Side-chain replacements in a minibinder against a peroxiredoxin

The target was a peroxiredoxin from Alphaproteobacteria, a member of a family of peroxide-reducing enzymes. The binding site spanned loops near its N-terminus, neighboring strands and a stretch of helix.

Target sequence: MAVDTDTQLRTVEHLTGRDLPPLILPATNGQNVFCTDLAGWSVFYFYPRTSPPNAMPIEGWNEIPGARGCTPQSCGFRDHFEDLKSAGATAVFGVSAQDTDYQREAVDRLRLPFPLISDTGMLFHRTLGLPVFTAAGLTLYGRVTLVTFGNSIKQVFDPVSDPAGNAQTVLAHLKTQQQE

Starting binder, 65 residues: SVKQVKELRDEILKNYEKYEASGRPKLSKKKFLKSYNRTMKEIKELLAKEKKREARKKKGGKDDQ

Here is the predicted structure of the unmutated complex.
């Protein structure tokens, strides 16, 4: 049940400098995102799973380290979205293992100005080795944020120990890139 | 595993073929194949490093005695 942290940490540590794989994945804006056809700076924040307000809670969710925080993380990226764009981000994406219909609920409820990418096949995990965990029979992404330029991974944030502050951390990073 | 890499390879190719058939591609097949081949090479290198690391763990355990 526990994620193999030794293998996942080694995989994540070497991602800086690698290219994104040529994945084509559906997103909540009605488009397919071609991950290697992006220009400029992009932010990909991986998250486990949002919980609609009327859904039955997953038993034990609050006790799983890193599982909570999807809503405050997404709201952080929403609230800082214009700042991120002014700092040079061309795109922001949330990424999780749920299908697009499930993700649309979160986009609408939270009023996200950016799309969520659906990776039901876990292709990012299978190509890049991003961390996953199991809860209630579901395989879910661990909370990692990638900052890319074109198709090249420039910065990895792992662990994301403060989901609510993740967007501000990314913003600070992008601002250092402008000053250079 | 080799089987898992082959399944991943086929899935990525199938998704590209579906994207190409949608009538919206701006990326040529040549550019896709270049990125695809680079990705497969990196996965193979990762798997080779993991195999070598596992072998060293077993050998290192013996040498520690």
């Amino acid at each position: 049940m526990a994620v193999d942290t030794d293998t996942q940490l080694r995989t994540v540590e070497h991602l800086t400098g690698r290219d994104l794989p040529p994945l084509i994945l559906p997103a909540t804006n009605g488009q397919n995102v071609f991950c290697t056809d992006l220009a400029g700076w992009s932010v990909f924040y991986f998250y486990p799973r949002t919980s609609p307000p009327n859904a039955m809670p997953i038993e034990g969710w609050n006790e799983i380290p890193g599982a909570r925080g999807c809503t405050p993380q997404s709201c952080g990226f929403r609230d800082h979205f214009e700042d991120l764009k002014s700092a040079g981000a061309t795109a922001v994406f949330g990424v999780s293992a749920q299908d697009t219909d499930y993700q649309r609920e979160a986009v609408d409820r939270l009023r996200l100005p950016f799309p969520l990418i659906s990776d039901t096949g876990m292709l990012f995990h299978r190509t890049l080795g991003l961390p996953v965990f199991t809860a209630a029979g579901l395989t879910l992404y661990g909370r990692v944020t990638l900052v890319t330029f074109g198709n090249s991974i420039k910065q990895v944030f792992d662990p994301v120990s403060d989901p609510a502050g993740n967007a501000q951390t990314v913003l600070a990073h992008l601002k250092t890139q402008q000053q250079e | 595993s080799v089987k898992q890499v082959k399944e991943l390879r086929d899935e990525i190719l199938k998704n590209y073929e579906k994207y190409e058939a949608s009538g919206r591609p701006k990326l040529s097949k040549k550019k896709f194949l270049k990125s695809y081949n680079r990705t497969m090479k990196e996965i193979k290198e990762l798997l080779a490093k993991e195999k070598k690391r596992e072998a060293r763990k077993k050998k290192g355990g013996k040498d520690d005695q």

The binder's first helix lay against target I24, L123 and R126, while its second crossed target P22 and reached R10, R18 and D19. All structures and binding outcomes here were computed, and none was measured. Each variant was compared with the parent sequence, meaning the best design up to that point.

1. E7D with R38K scored level with the parent sequence, which was retained. Binder position 7 still only grazed target R126, and lysine preserved the salt bridge to target D19. Both replacements kept their charge, which probably explains the tolerance.

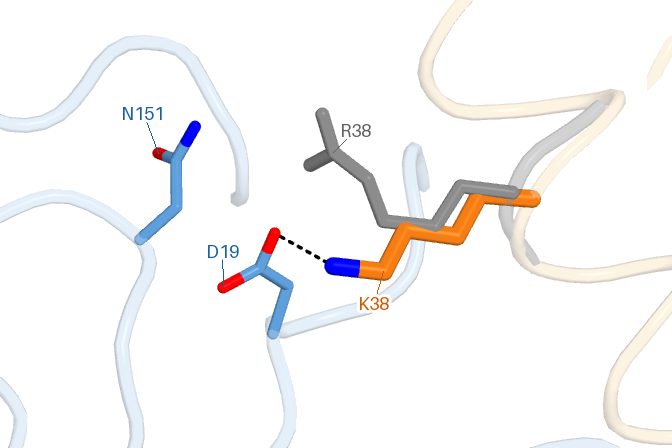
R38K near target D19 and N151, with the old side chain in gray, the new one in orange and target residues in blue. The close-ups each come from a single predicted structure, whose polar contacts are dashed; the description keeps to bonds found in a majority of the models.

2. E11Q with Y19I was disfavored by the calculation and set aside. Binder E11 had touched target L123 and formed a salt bridge with R126, while binder Y19 had rested against target I24. The variant could not be placed reliably; losing either the charge or the aromatic ring may have mattered.

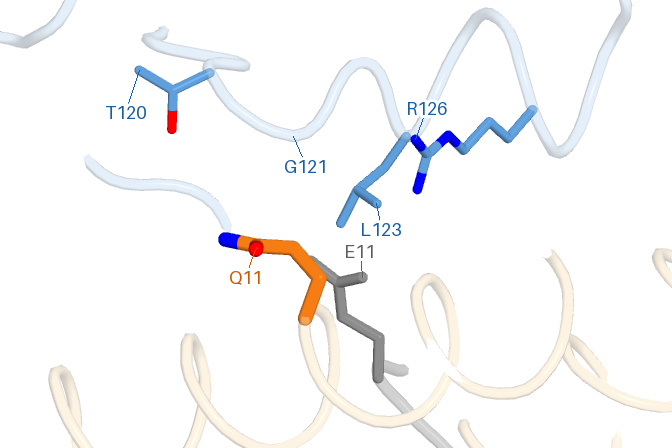
E11Q with target L123 and R126.

3. T39P with E50D scored below the parent sequence. In the second helix, binder T39 had contacted target P21 and P22, and binder E50 had paired with target R10. No dependable binding mode emerged, plausibly because proline disrupts the hydrogen bonding within a helix.

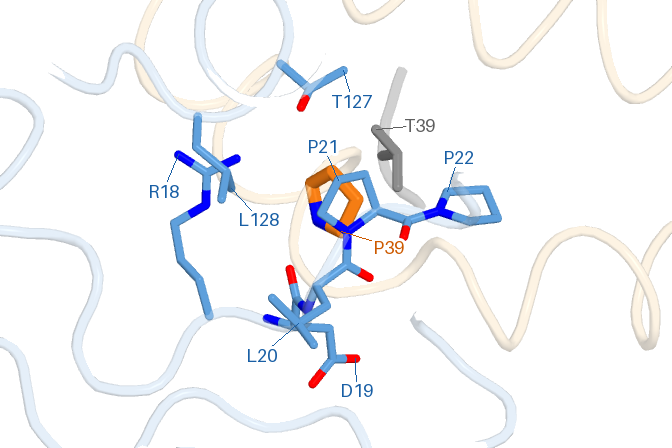
T39P overlaid on the parent pose, near target P21 and P22.

4. R24Q with E50Y made no appreciable difference, so the parent sequence stayed. Binder position 24, in the loop between the helices, had no stable contact either way. Tyrosine gave up the salt bridge to target R10, suggesting that this pairing contributed little.

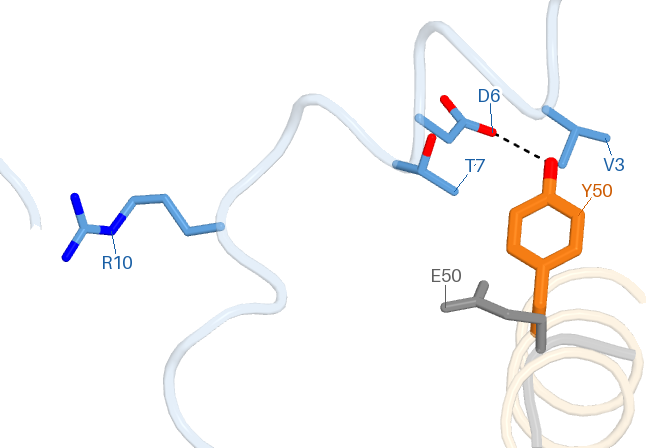
E50Y near target D6, T7 and R10.

5. The calculation disfavored L8K with N15V. Binder L8 had leaned against target R126 and T127, whereas binder N15 only brushed target I24 and L123. The variant's placement was uncertain. Putting a positive lysine where leucine had met an arginine was one likely problem.

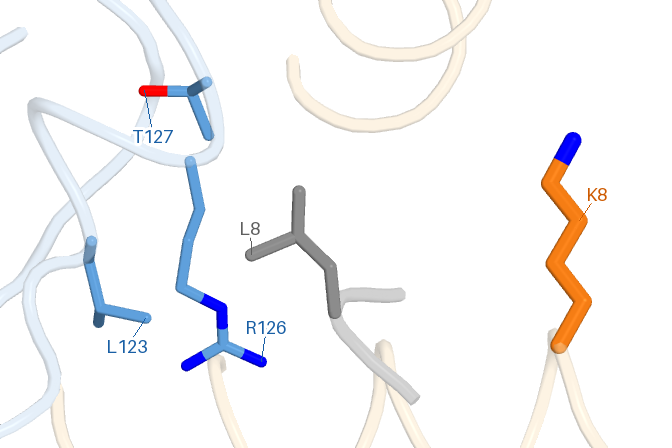
L8K overlaid on the parent pose, near target L123, R126 and T127.

6. Q4P, S28A and F32W together were favored by the calculation and became the parent sequence. Binder position 4 remained without a stable contact, and A28 lightly touched target D37. Binder F32 had met target P22 and F34; tryptophan kept P22 and added a hydrogen bond to its backbone. The binder shifted, bringing its N15 into a backbone hydrogen bond with target I24 and its Y19 against target F34, while its I12 and L27 lost contacts. No single replacement could be credited.

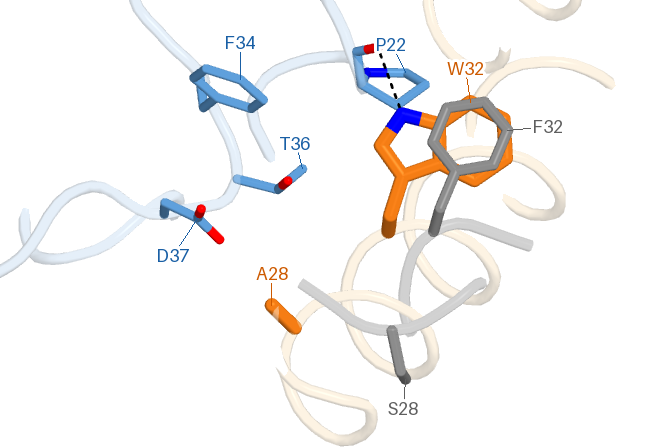
F32W and S28A with target P22, F34, T36 and D37.

7. E7Q, L8W and I12L scored far below the new parent sequence. Binder L8 had sat against target R126 and T127, with binder E7 and I12 making only glancing contacts. The model found no convincing arrangement, perhaps because tryptophan was too bulky for the space leucine had filled.

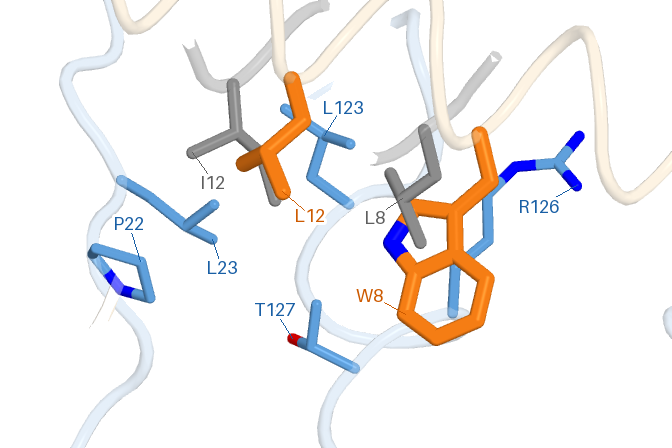
L8W and I12L near target P22, L23, R126 and T127.

8. K3E with N15F scored above the parent sequence and replaced it. Binder position 3 had no lasting contact before or after. Phenylalanine at 15 gave up the hydrogen bond to target I24 but lay against target L23, I24 and L123, a hydrophobic patch that seemed well suited to a ring. The pose also moved, settling binder R24 against target D37.

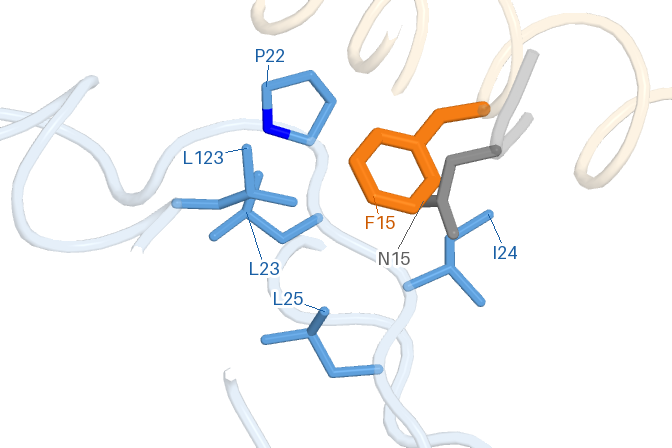
N15F with target L23, I24 and L123.

9. R24L, A28L and Y36H were strongly disfavored by the calculation. Binder R24 had by now been contacting target F34 and forming a salt bridge with D37, close to binder A28, while binder Y36 met target P22. No reliable pose was found. Two leucines beside an aspartate may have been a poor match, though the more polar histidine could also have hurt.

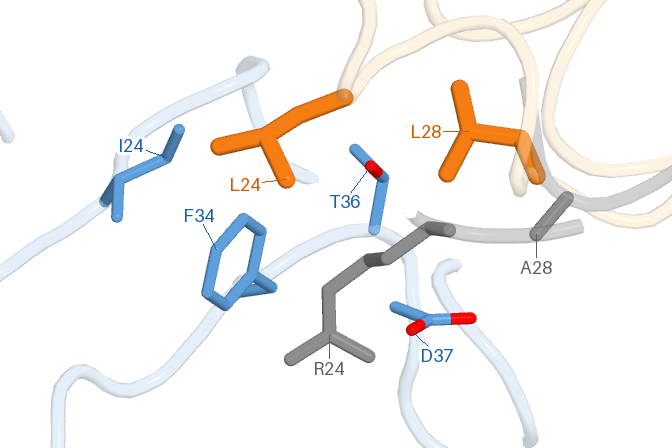
R24L and A28L overlaid on the parent pose, near target F34 and D37.

10. Y19W with S35I scored well below the parent sequence. Binder Y19 had covered target I24 and F34, and binder S35 had hydrogen-bonded to the backbone of target L20. Isoleucine has no hydroxyl for that bond, and tryptophan needs more room; either might explain why the complex could not be modelled with confidence.

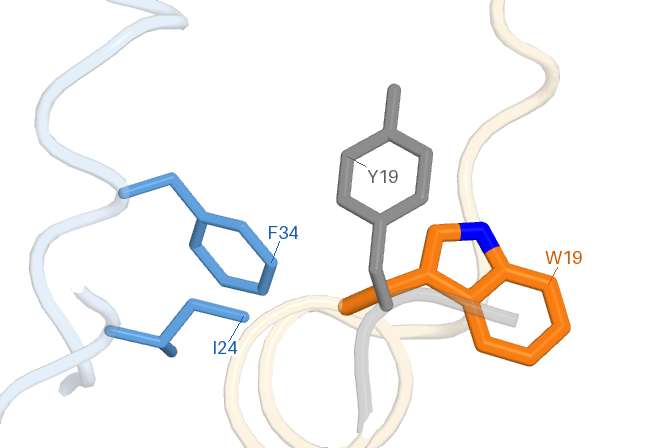
Y19W overlaid on the parent pose, near target I24 and F34.

11. Y19W with R24Q was also heavily disfavored. Tryptophan still reached target I24 and F34, but glutamine lost arginine's contacts with target F34 and D37. As the binder shifted, its F15 left target L23 and its K18 left target I24. R24Q had been tolerated in variant 4, before the salt bridge existed, so its cost may have depended on the pose, although Y19W could equally have been responsible.

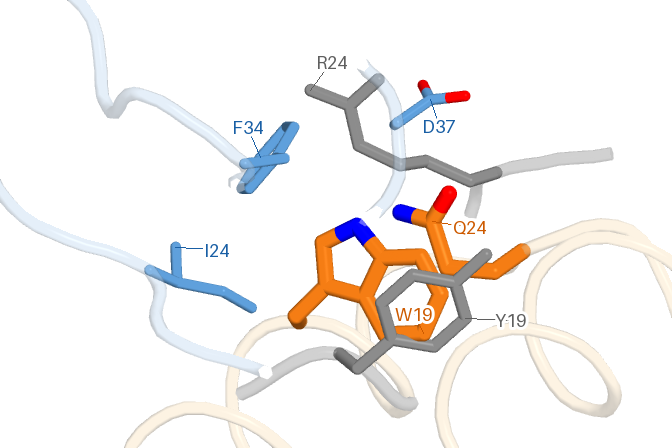
Y19W and R24Q with target I24, F34 and D37.

12. S22G with R38E scored far below the parent sequence. Binder S22 had touched target F34, and binder R38 had paired with target D19. The resulting pose was unreliable. Unlike the lysine in variant 1, glutamate would be expected to repel the aspartate, and glycine may have loosened the first helix.

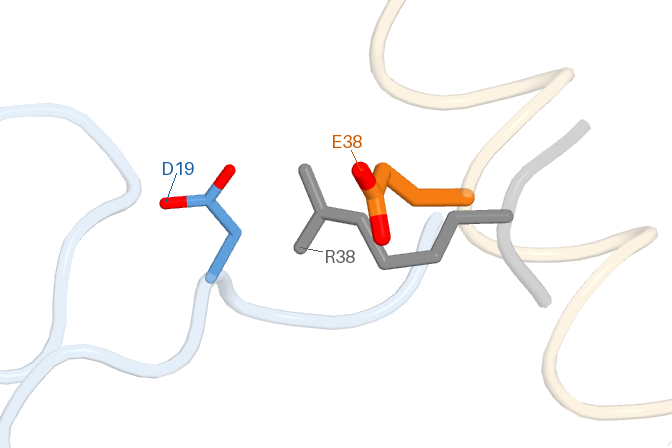
R38E overlaid on the parent pose, near target D19.

13. K18I with W32F was strongly favored by the calculation and was carried forward. Isoleucine kept lysine's contact with target I24, using a fully nonpolar side chain. The restored phenylalanine stayed against target P22 without tryptophan's hydrogen bond, so that bond appeared dispensable. Binder V5, L8 and I12 gained contacts with target T7, L9 and P22, respectively. The two replacements were not tested apart.

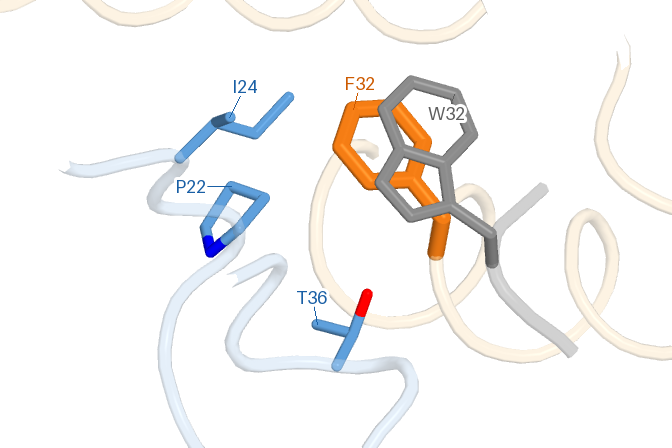
W32F with target P22, I24 and T36.

14. F32N with I43Q scored much lower than the parent sequence. Binder F32 and I43 had rested against target P22 and L9, respectively. Both became polar amides, which probably suited these nonpolar partners poorly, and no trustworthy placement resulted.

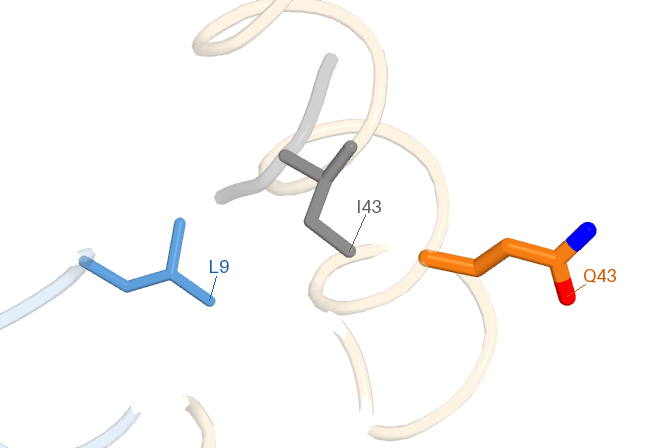
I43Q overlaid on the parent pose, near target L9.

15. The calculation strongly disfavored S22W with A28W. The small binder residues had sat by target F34 and D37, respectively, but neither tryptophan held a contact. The binder moved and lost contacts with target T7, L9 and I24, suggesting that the added bulk could not be accommodated.

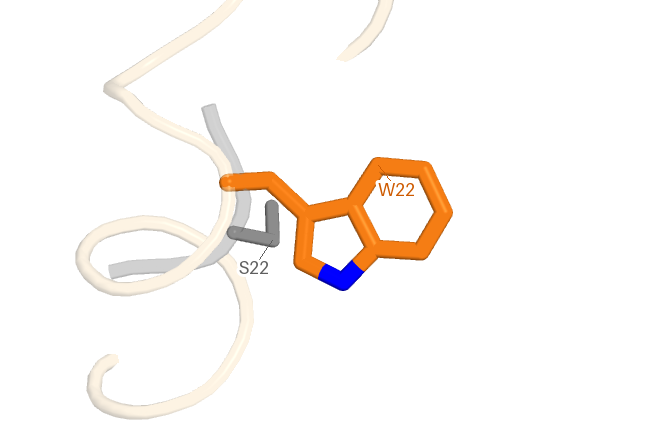
S22W with the earlier binder overlaid on the new pose and no target residue near enough to draw.

16. I12W, F32M and S35F scored far below the parent sequence. All three original residues had touched target P22, and binder S35 had also hydrogen-bonded to the backbone of target L20. The binding mode became uncertain, possibly because two large new rings crowded the proline and the serine's bond was no longer possible.

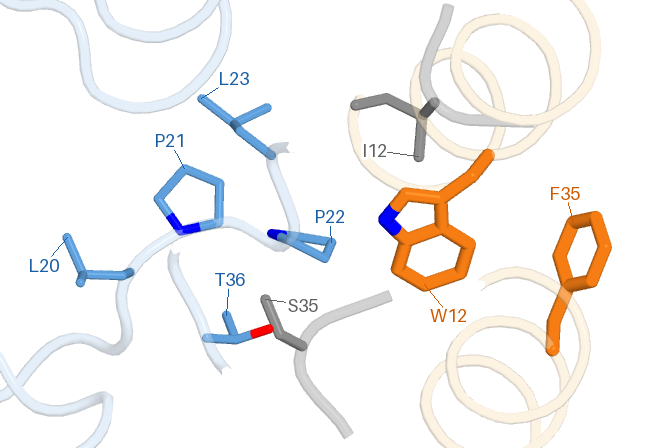
I12W and S35F near target L20, P21, P22 and L23.

Variant 13 was the best design overall, with a confidently modelled interface, and scored far above the start. It carried K3E, Q4P, N15F, K18I and S28A, with position 32 back at phenylalanine.

Final binder: SVEPVKELRDEILKFYEIYEASGRPKLAKKKFLKSYNRTMKEIKELLAKEKKREARKKKGGKDDQ

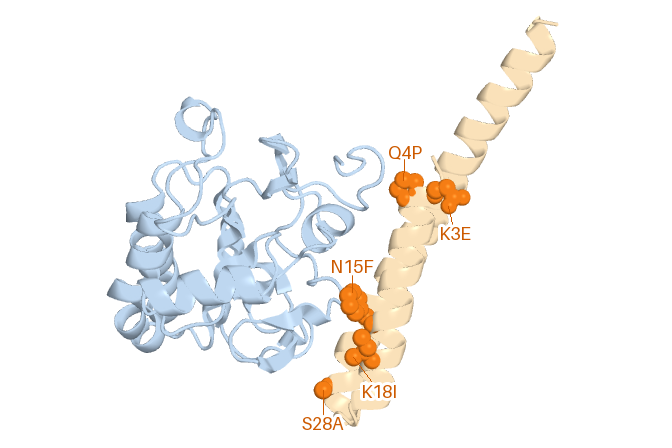
The final complex, with the target in pale blue, the binder in pale orange and side chains differing from the start as orange spheres.

For this target, the predictions favored broad nonpolar coverage with closely fitted side chains. Binder F15, I18 and Y19 covered target I24, with F15 extending to target L23 and L123, and Y19 to target F34. Binder I12, Y36, T39 and an aromatic residue at 32 surrounded target P22, while binder L8, I43 and L46 met target L9. Polar support came from binder S35 bonding to the backbone of target L20, binder Y19 and R24 engaging target D37, and binder E42 pairing with target R10 and R18.

The predictions argued against extra bulk at binder positions 8, 12, 19, 22, 28 and 35, polar amides at 32 and 43, proline at 39, and like charges facing target R126 or D19. Because every variant combined replacements, these preferences remained inferences about individual positions.